# Reading the interface between a minibinder and a bacterial thioesterase

The target is a bacterial thioesterase, or possibly one domain of it: MSSPQLPLASGLEATFEKVVPFEWTIAHYNPSLPAILSTPSMIAMMEIAAARAVECALPEGMMTLGTRIEIDHLKSCPQGSTVTAWARLDKIDGRFLYFEVEARHGNVVLGRGRVGRAIVDTKRFIKASGA

The starting design is a 94-residue minibinder: GILERLAKYEIGDKEKNEEAYKELLELAKKEGVDDEGEDLDKTMLEIFNAAKEIKNESIRNNAFTNILFEVSDLSKEYGVDFDNFDKEFYEYNF

The site on the target combines strand residues, including M62, D93, F96 and I119 to D121, with loops at P59 to G61 and G94 to R95, and a helical stretch carrying R124, F125 and K127. The binder meets it mainly with its fourth and fifth helices. Every structure and binding effect here is computed, so however reasonable they look, none has been measured.

Each variant is built on the working design, the best one so far, and compared with it.

## F69→I, F89→Y and Y90→E

What happens when three aromatic residues change together? The binder's F69 rests against the target's P59, M62 and I119, F89 against R95, and Y90 against V120, R124 and F125.

Predicted binding is far weaker, and the starting design stays. The variant has no reliable modelled placement, so its contacts can't be read. Losing two rings and putting a charge beside hydrophobic residues could both be costly, but no single change can be blamed.

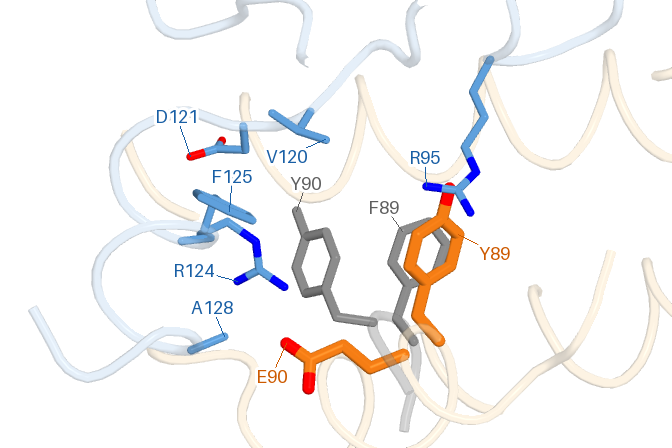
Y90→E and F89→Y near the target's R95, V120, R124 and F125, with old side chains gray, new ones orange and target residues blue. Only one of the repeated predictions is pictured each time, with dashes for its possible hydrogen bonds; the text counts only contacts that most of the models share.

## N62→F

How does a phenyl ring compare with a small amide? The binder's N62, in helix 4, only grazes the target's G94.

Predicted binding is stronger, and F62 joins the working design. The ring lies against the target's D93 and G94. Glycine has no side chain, so it probably leaves a stretch of backbone that a flat ring can cover. Elsewhere, the binder's N93 gains a hydrogen bond to the target's R95, while F89 loses touch with R95 and Y90 with V120.

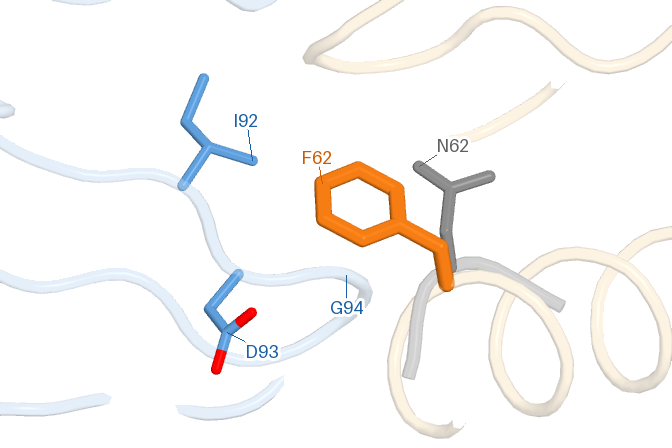
N62→F beside the target's I92, D93 and G94.

## D41→E and F69→Y

What comes of a longer acid and an added hydroxyl? The binder's D41, in helix 3, has no lasting target contact, while F69 touches the target's P59, M62 and I119.

The pair strengthens predicted binding, and both changes are kept. E41 stays clear of the target, and Y69 holds P59 and M62 but not I119. Among other shifts, the binder's Y90 regains the target's V120, and I11 moves from L8 to G94. Tyrosine may suit a partly exposed patch, though its effect can't be separated from that of E41.

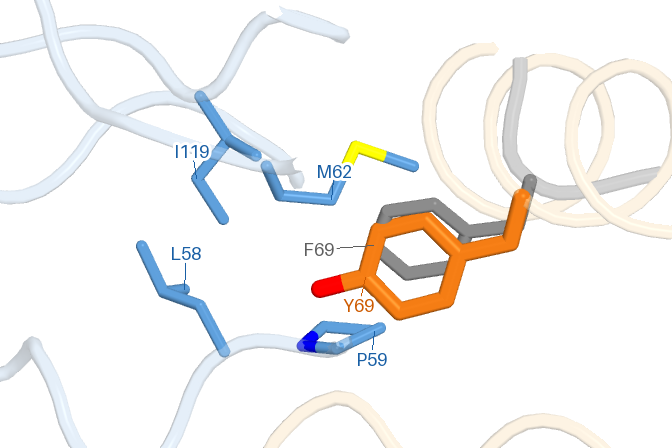
F69→Y with the target's L58, P59, M62 and I119.

## D13→N and N56→D

Does it matter which loop carries a negative charge? Neither D13 nor N56 of the binder touches the target consistently.

Predicted binding is about the same, so neither change is kept. The new residues make no steady contacts either, and the net charge is unchanged, which may explain the indifference.

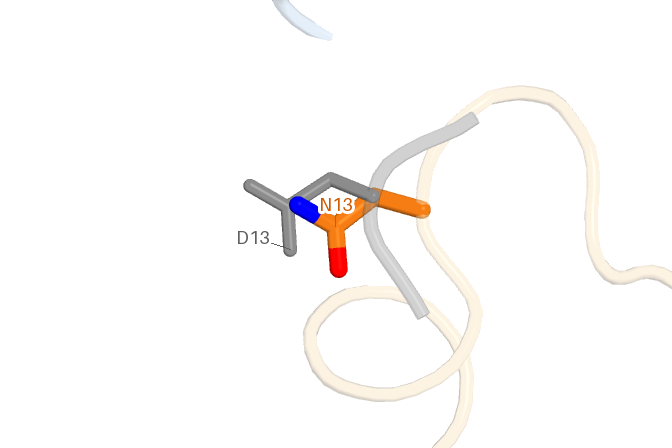
D13→N, with no target residue close enough to draw.

## F62→W

What does a larger ring do at position 62? In the working design, the binder's F62 covers the target's I92, D93 and G94.

Tryptophan gives weaker predicted binding, and F62 stays. W62 reaches I92 and G94 but loses D93, and the binder's I11 comes off G94. The likely lesson is that shape matters here: the bulkier indole seems to fit this surface less neatly.

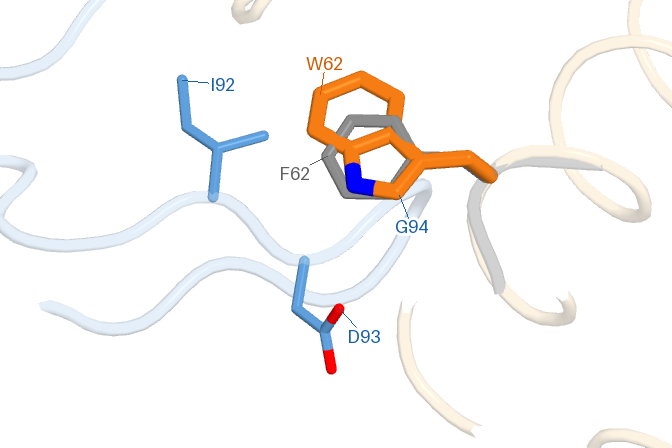
F62→W against the target's I92, D93 and G94.

## E31→K and N49→E

How do charge changes in helices 2 and 3 play out? The binder's E31 and N49 both lack steady target contacts.

There is little difference in predicted binding, and the working design stands. K31 and E49 also stay off the target, so their charges probably have little to act on.

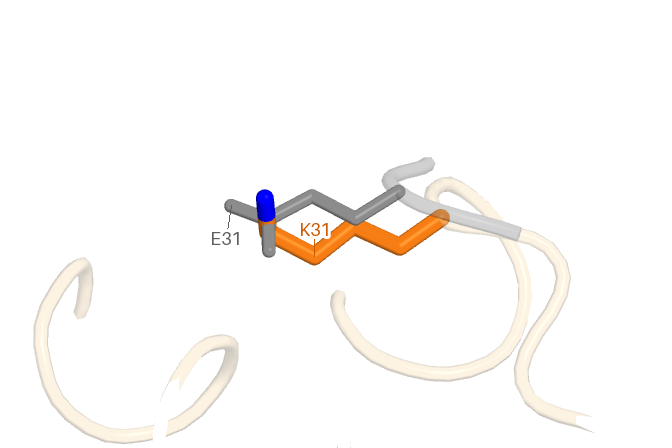
E31→K, with no target residue within drawing range.

## E31→K, N66→L and N84→D

What if E31→K comes with different partners? The binder's N66 sits in helix 4 and N84 in helix 5, and like E31, neither has a lasting target contact.

Predicted binding comes out stronger, and all three changes are carried forward. None of the new residues touches the target steadily, although the binder's V71 regains contact with the target's R124. That hardly explains the result. Leucine favors helices more than asparagine does and might steady helix 4, while D84 adds negative charge near a basic part of the target, but neither idea is tested alone.

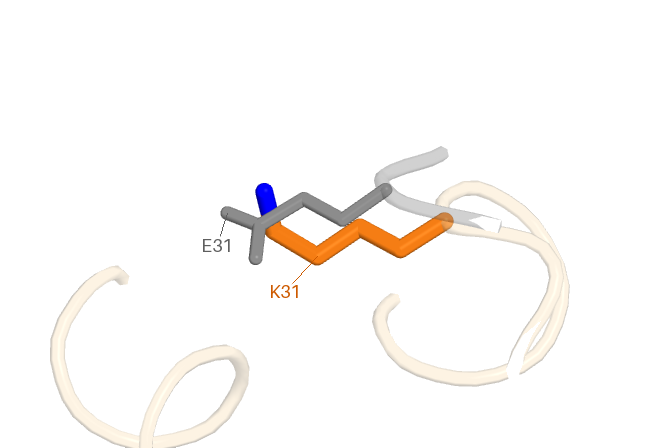
E31→K, shown without target residues because none is near enough.

## E77→D

Does shortening an acid in helix 4 register? The binder's E77 makes no consistent contact with the target.

Predicted binding barely moves, so E77 remains. D77 keeps the charge and likewise finds no partner, which suggests that the length matters little.

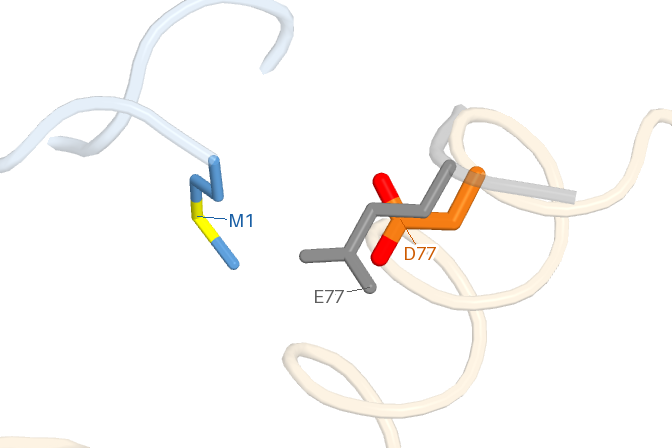
E77→D near the target's M1.

## F94→I

What does isoleucine do at the binder's C-terminus? The binder's F94 nestles among the target's L65, T67, A118 and F125.

Predicted binding holds about level, and the change is not adopted. I94 gives up those contacts and forms a backbone hydrogen bond to the target's R95. A terminal residue is often mobile, so the ring may contribute less than its snug position suggests.

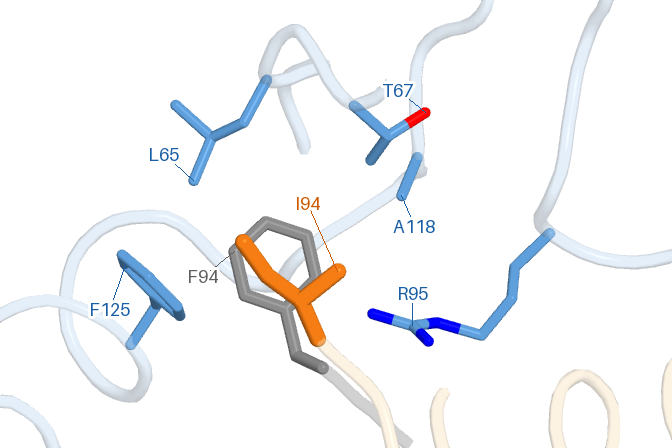
F94→I with the target's L65, T67, R95, A118 and F125.

## F94→P

And proline in the same place? It too replaces the binder's ring that lies against the target's L65, T67, A118 and F125.

Again predicted binding is essentially unchanged, and F94 stays. P94 only brushes the target's R95 and F96. Since it loses the packing and shows no compensating hydrogen bond, this position appears to carry little of the interface.

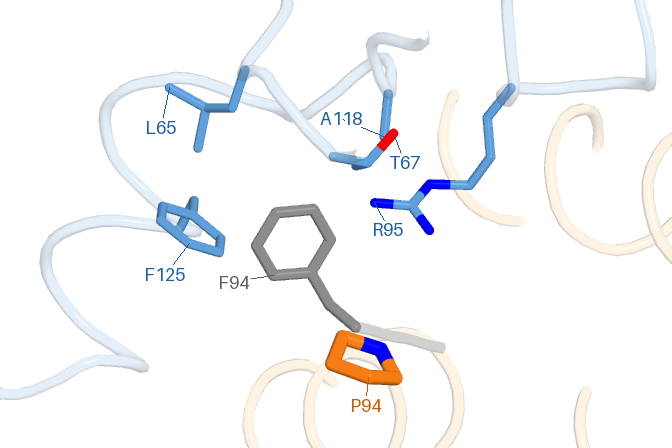
F94→P with the target's L65, T67, R95, A118 and F125.

## A7→G and D13→N

What follows from removing a methyl group in helix 1 and a charge in the next loop? The binder's A7 and D13 have no steady target contacts.

Predicted binding is much as before, and both changes are set aside. G7 and N13 stay off the target too. Glycine can loosen a helix, but any such effect doesn't show here.

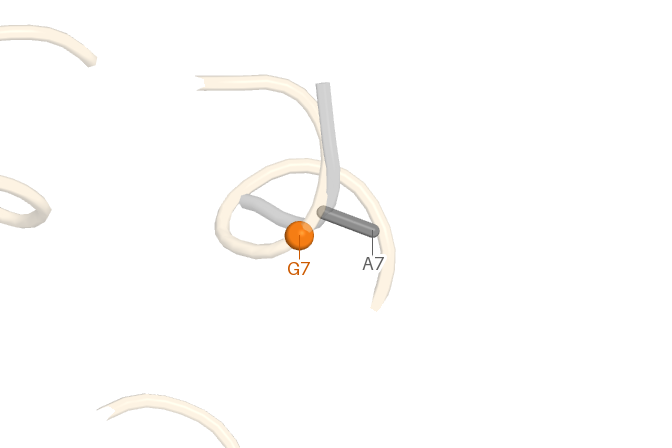
A7→G, with no target residue near enough to show.

## F62→N

What does the original asparagine do now that other positions have changed? It replaces the binder's F62, which spans the target's I92, D93 and G94.

The reversal weakens predicted binding, so F62 is retained. N62 once more makes only glancing contact with G94. The swap has now been made alone in both directions, good evidence that phenylalanine supplies useful coverage in these models.

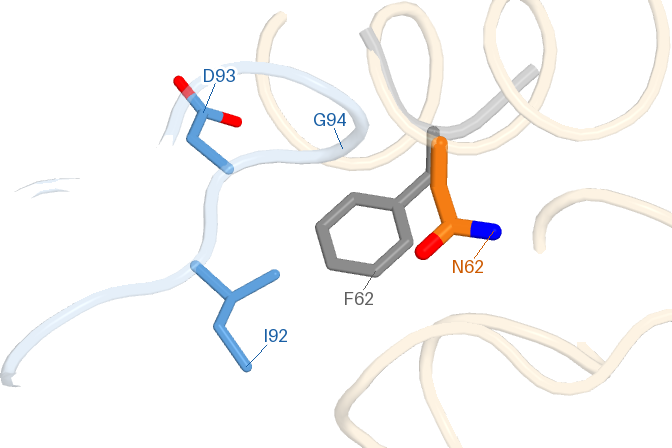
F62→N beside the target's I92, D93 and G94.

## F82→I

How does a branched side chain fare in the loop before helix 5? The binder's F82 leans on the target's R124 and hydrogen-bonds to it through the backbone.

Predicted binding is weaker, and the working design keeps F82. I82 still touches R124, but the hydrogen bond is gone, as is the contact between the binder's V71 and R124. Contacts around the target's R95 also reshuffle. The ring probably offers arginine a broader face and helps position the loop's backbone.

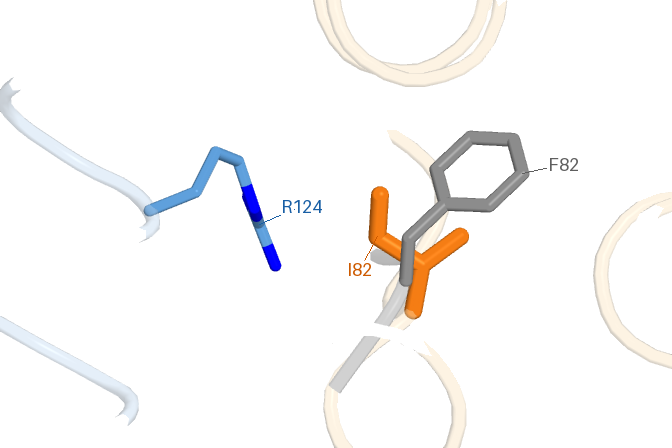
F82→I next to the target's R124.

## F62→M and D86→F

What happens when one ring is removed and another added? The binder's F62 covers the target's I92, D93 and G94, while D86, in helix 5, lies against R124 and forms a salt bridge with it.

Predicted binding is much weaker, and both changes are dropped. No dependable arrangement of the complex emerges. Phenylalanine cannot make that salt bridge, and flexible methionine may cover the target's backbone poorly, but their shares of the loss are unknown.

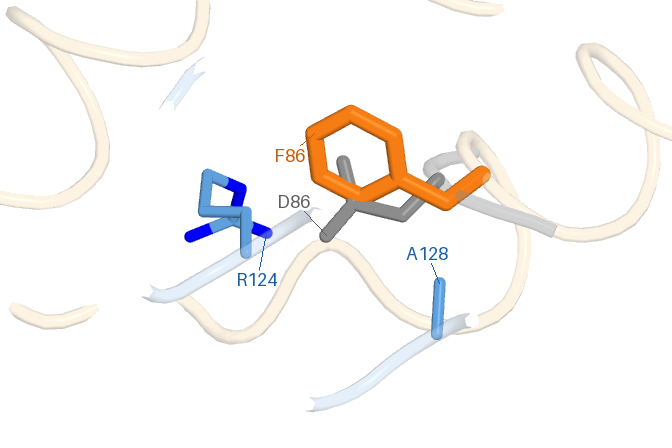
D86→F near the target's R124 and A128, with the variant overlaid on the earlier design's pose.

## K8→N and D13→N

Does neutralizing two opposite charges make a difference? The binder's K8 and D13 both lack a regular partner on the target.

Predicted binding stays roughly the same, and the working design is unaltered. Neither asparagine contacts the target steadily. The binder's L68 loses the target's I119 and V71 loses R124, which suggests that some contacts can come and go at little cost.

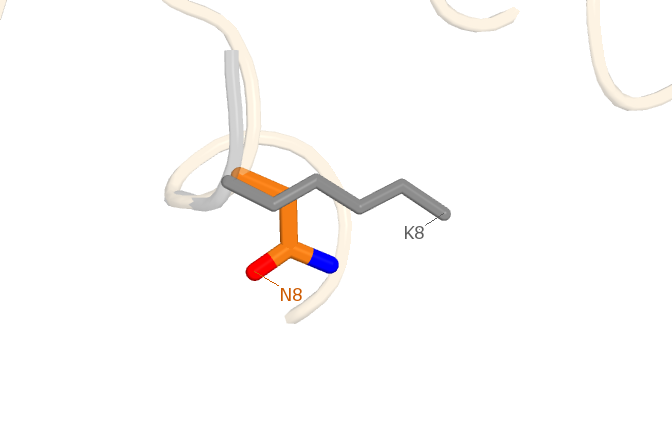
K8→N, with no target residue close enough to appear.

## S72→L

What comes of trading a hydroxyl for a hydrophobic side chain in helix 4? The binder's S72 hydrogen-bonds to the target's D121.

With leucine, predicted binding is weaker, so S72 stays. L72 touches the target's M62 but cannot make the hydrogen bond, and the binder's L68 and Y90 lose the neighboring I119 and V120. The extra bulk may nudge the helix while depriving D121 of a polar partner, a cost that new contacts with R95 and A128 apparently don't repay.

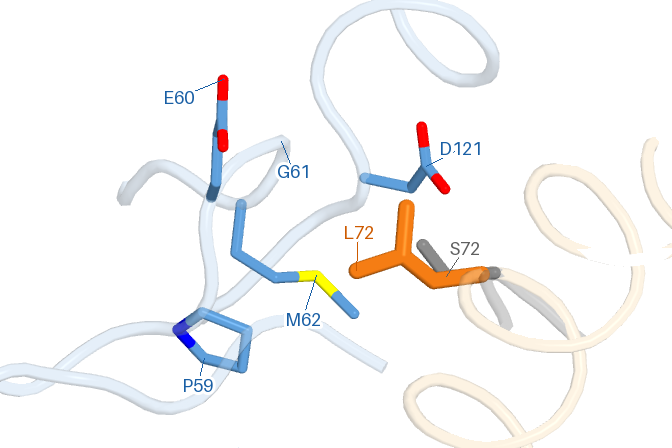
S72→L among the target's P59, E60, G61, M62 and D121.

## G12→E, Y69→L and F89→H

How do a new loop side chain and two ring replacements combine? The binder's G12 skims the target's L8 and I92, Y69 rests on P59 and M62, and F89 lies along R95.

The result is far weaker predicted binding, and none of the changes is kept. E12 reaches the target's A9 and I92 and hydrogen-bonds to the backbone of S10. However, L69 retains only P59, H89 has no steady contact, and the binder's F62 loses I92. Lost aromatic packing may outweigh the new contacts, though replacing a loop glycine could itself be costly.

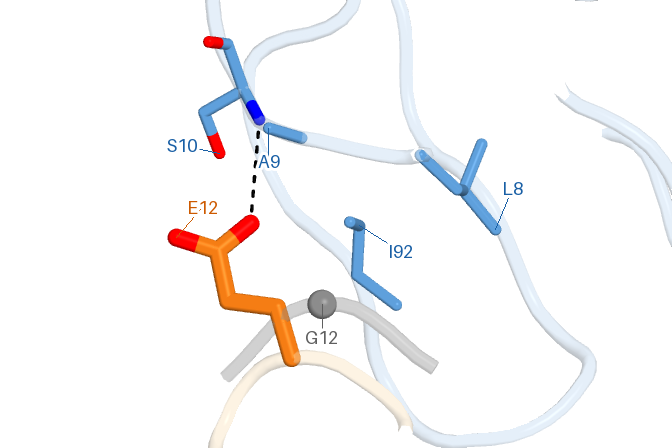
G12→E by the target's L8, A9, S10 and I92.

## What this target wants from a binder

The best design carries E31→K, D41→E, N62→F, N66→L, F69→Y and N84→D. Its predicted binding is far stronger than the starting design's, and its interface is modelled with confidence.

Its sequence is: GILERLAKYEIGDKEKNEEAYKELLELAKKKGVDDEGEDLEKTMLEIFNAAKEIKNESIRNFAFTLILYEVSDLSKEYGVDFDDFDKEFYEYNF

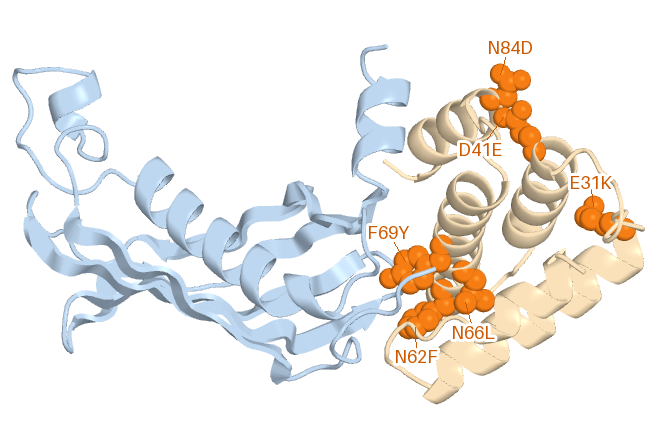
The final complex, with the target pale blue, the binder pale orange and side chains that differ from the start as orange spheres.

The predictions favor a helix 4 that mixes rings with small polar groups. The clearest preference is phenylalanine at binder position 62, over the target's I92, D93 and G94, where asparagine and tryptophan both do less well. At 72 they favor serine, paired with the target's D121, over leucine. The binder's S58 and N61 hydrogen-bond to the target's D93, and T65 to the backbone of R95, though these positions are never varied.

The target's R124 is the other hub, met by the binder's S75, F82 and D86, while D83 pairs with K127. The predictions favor phenylalanine over isoleucine at 82. They also lean toward an acid at 86 and aromatics at 69, 89 and 90, but that evidence comes only from combined changes.

The binder's C-terminal residue and most of the tested positions off the interface look tolerant. What the predictions discourage is removing several interface rings at once, or replacing the polar partners of the target's charged residues with hydrophobic bulk.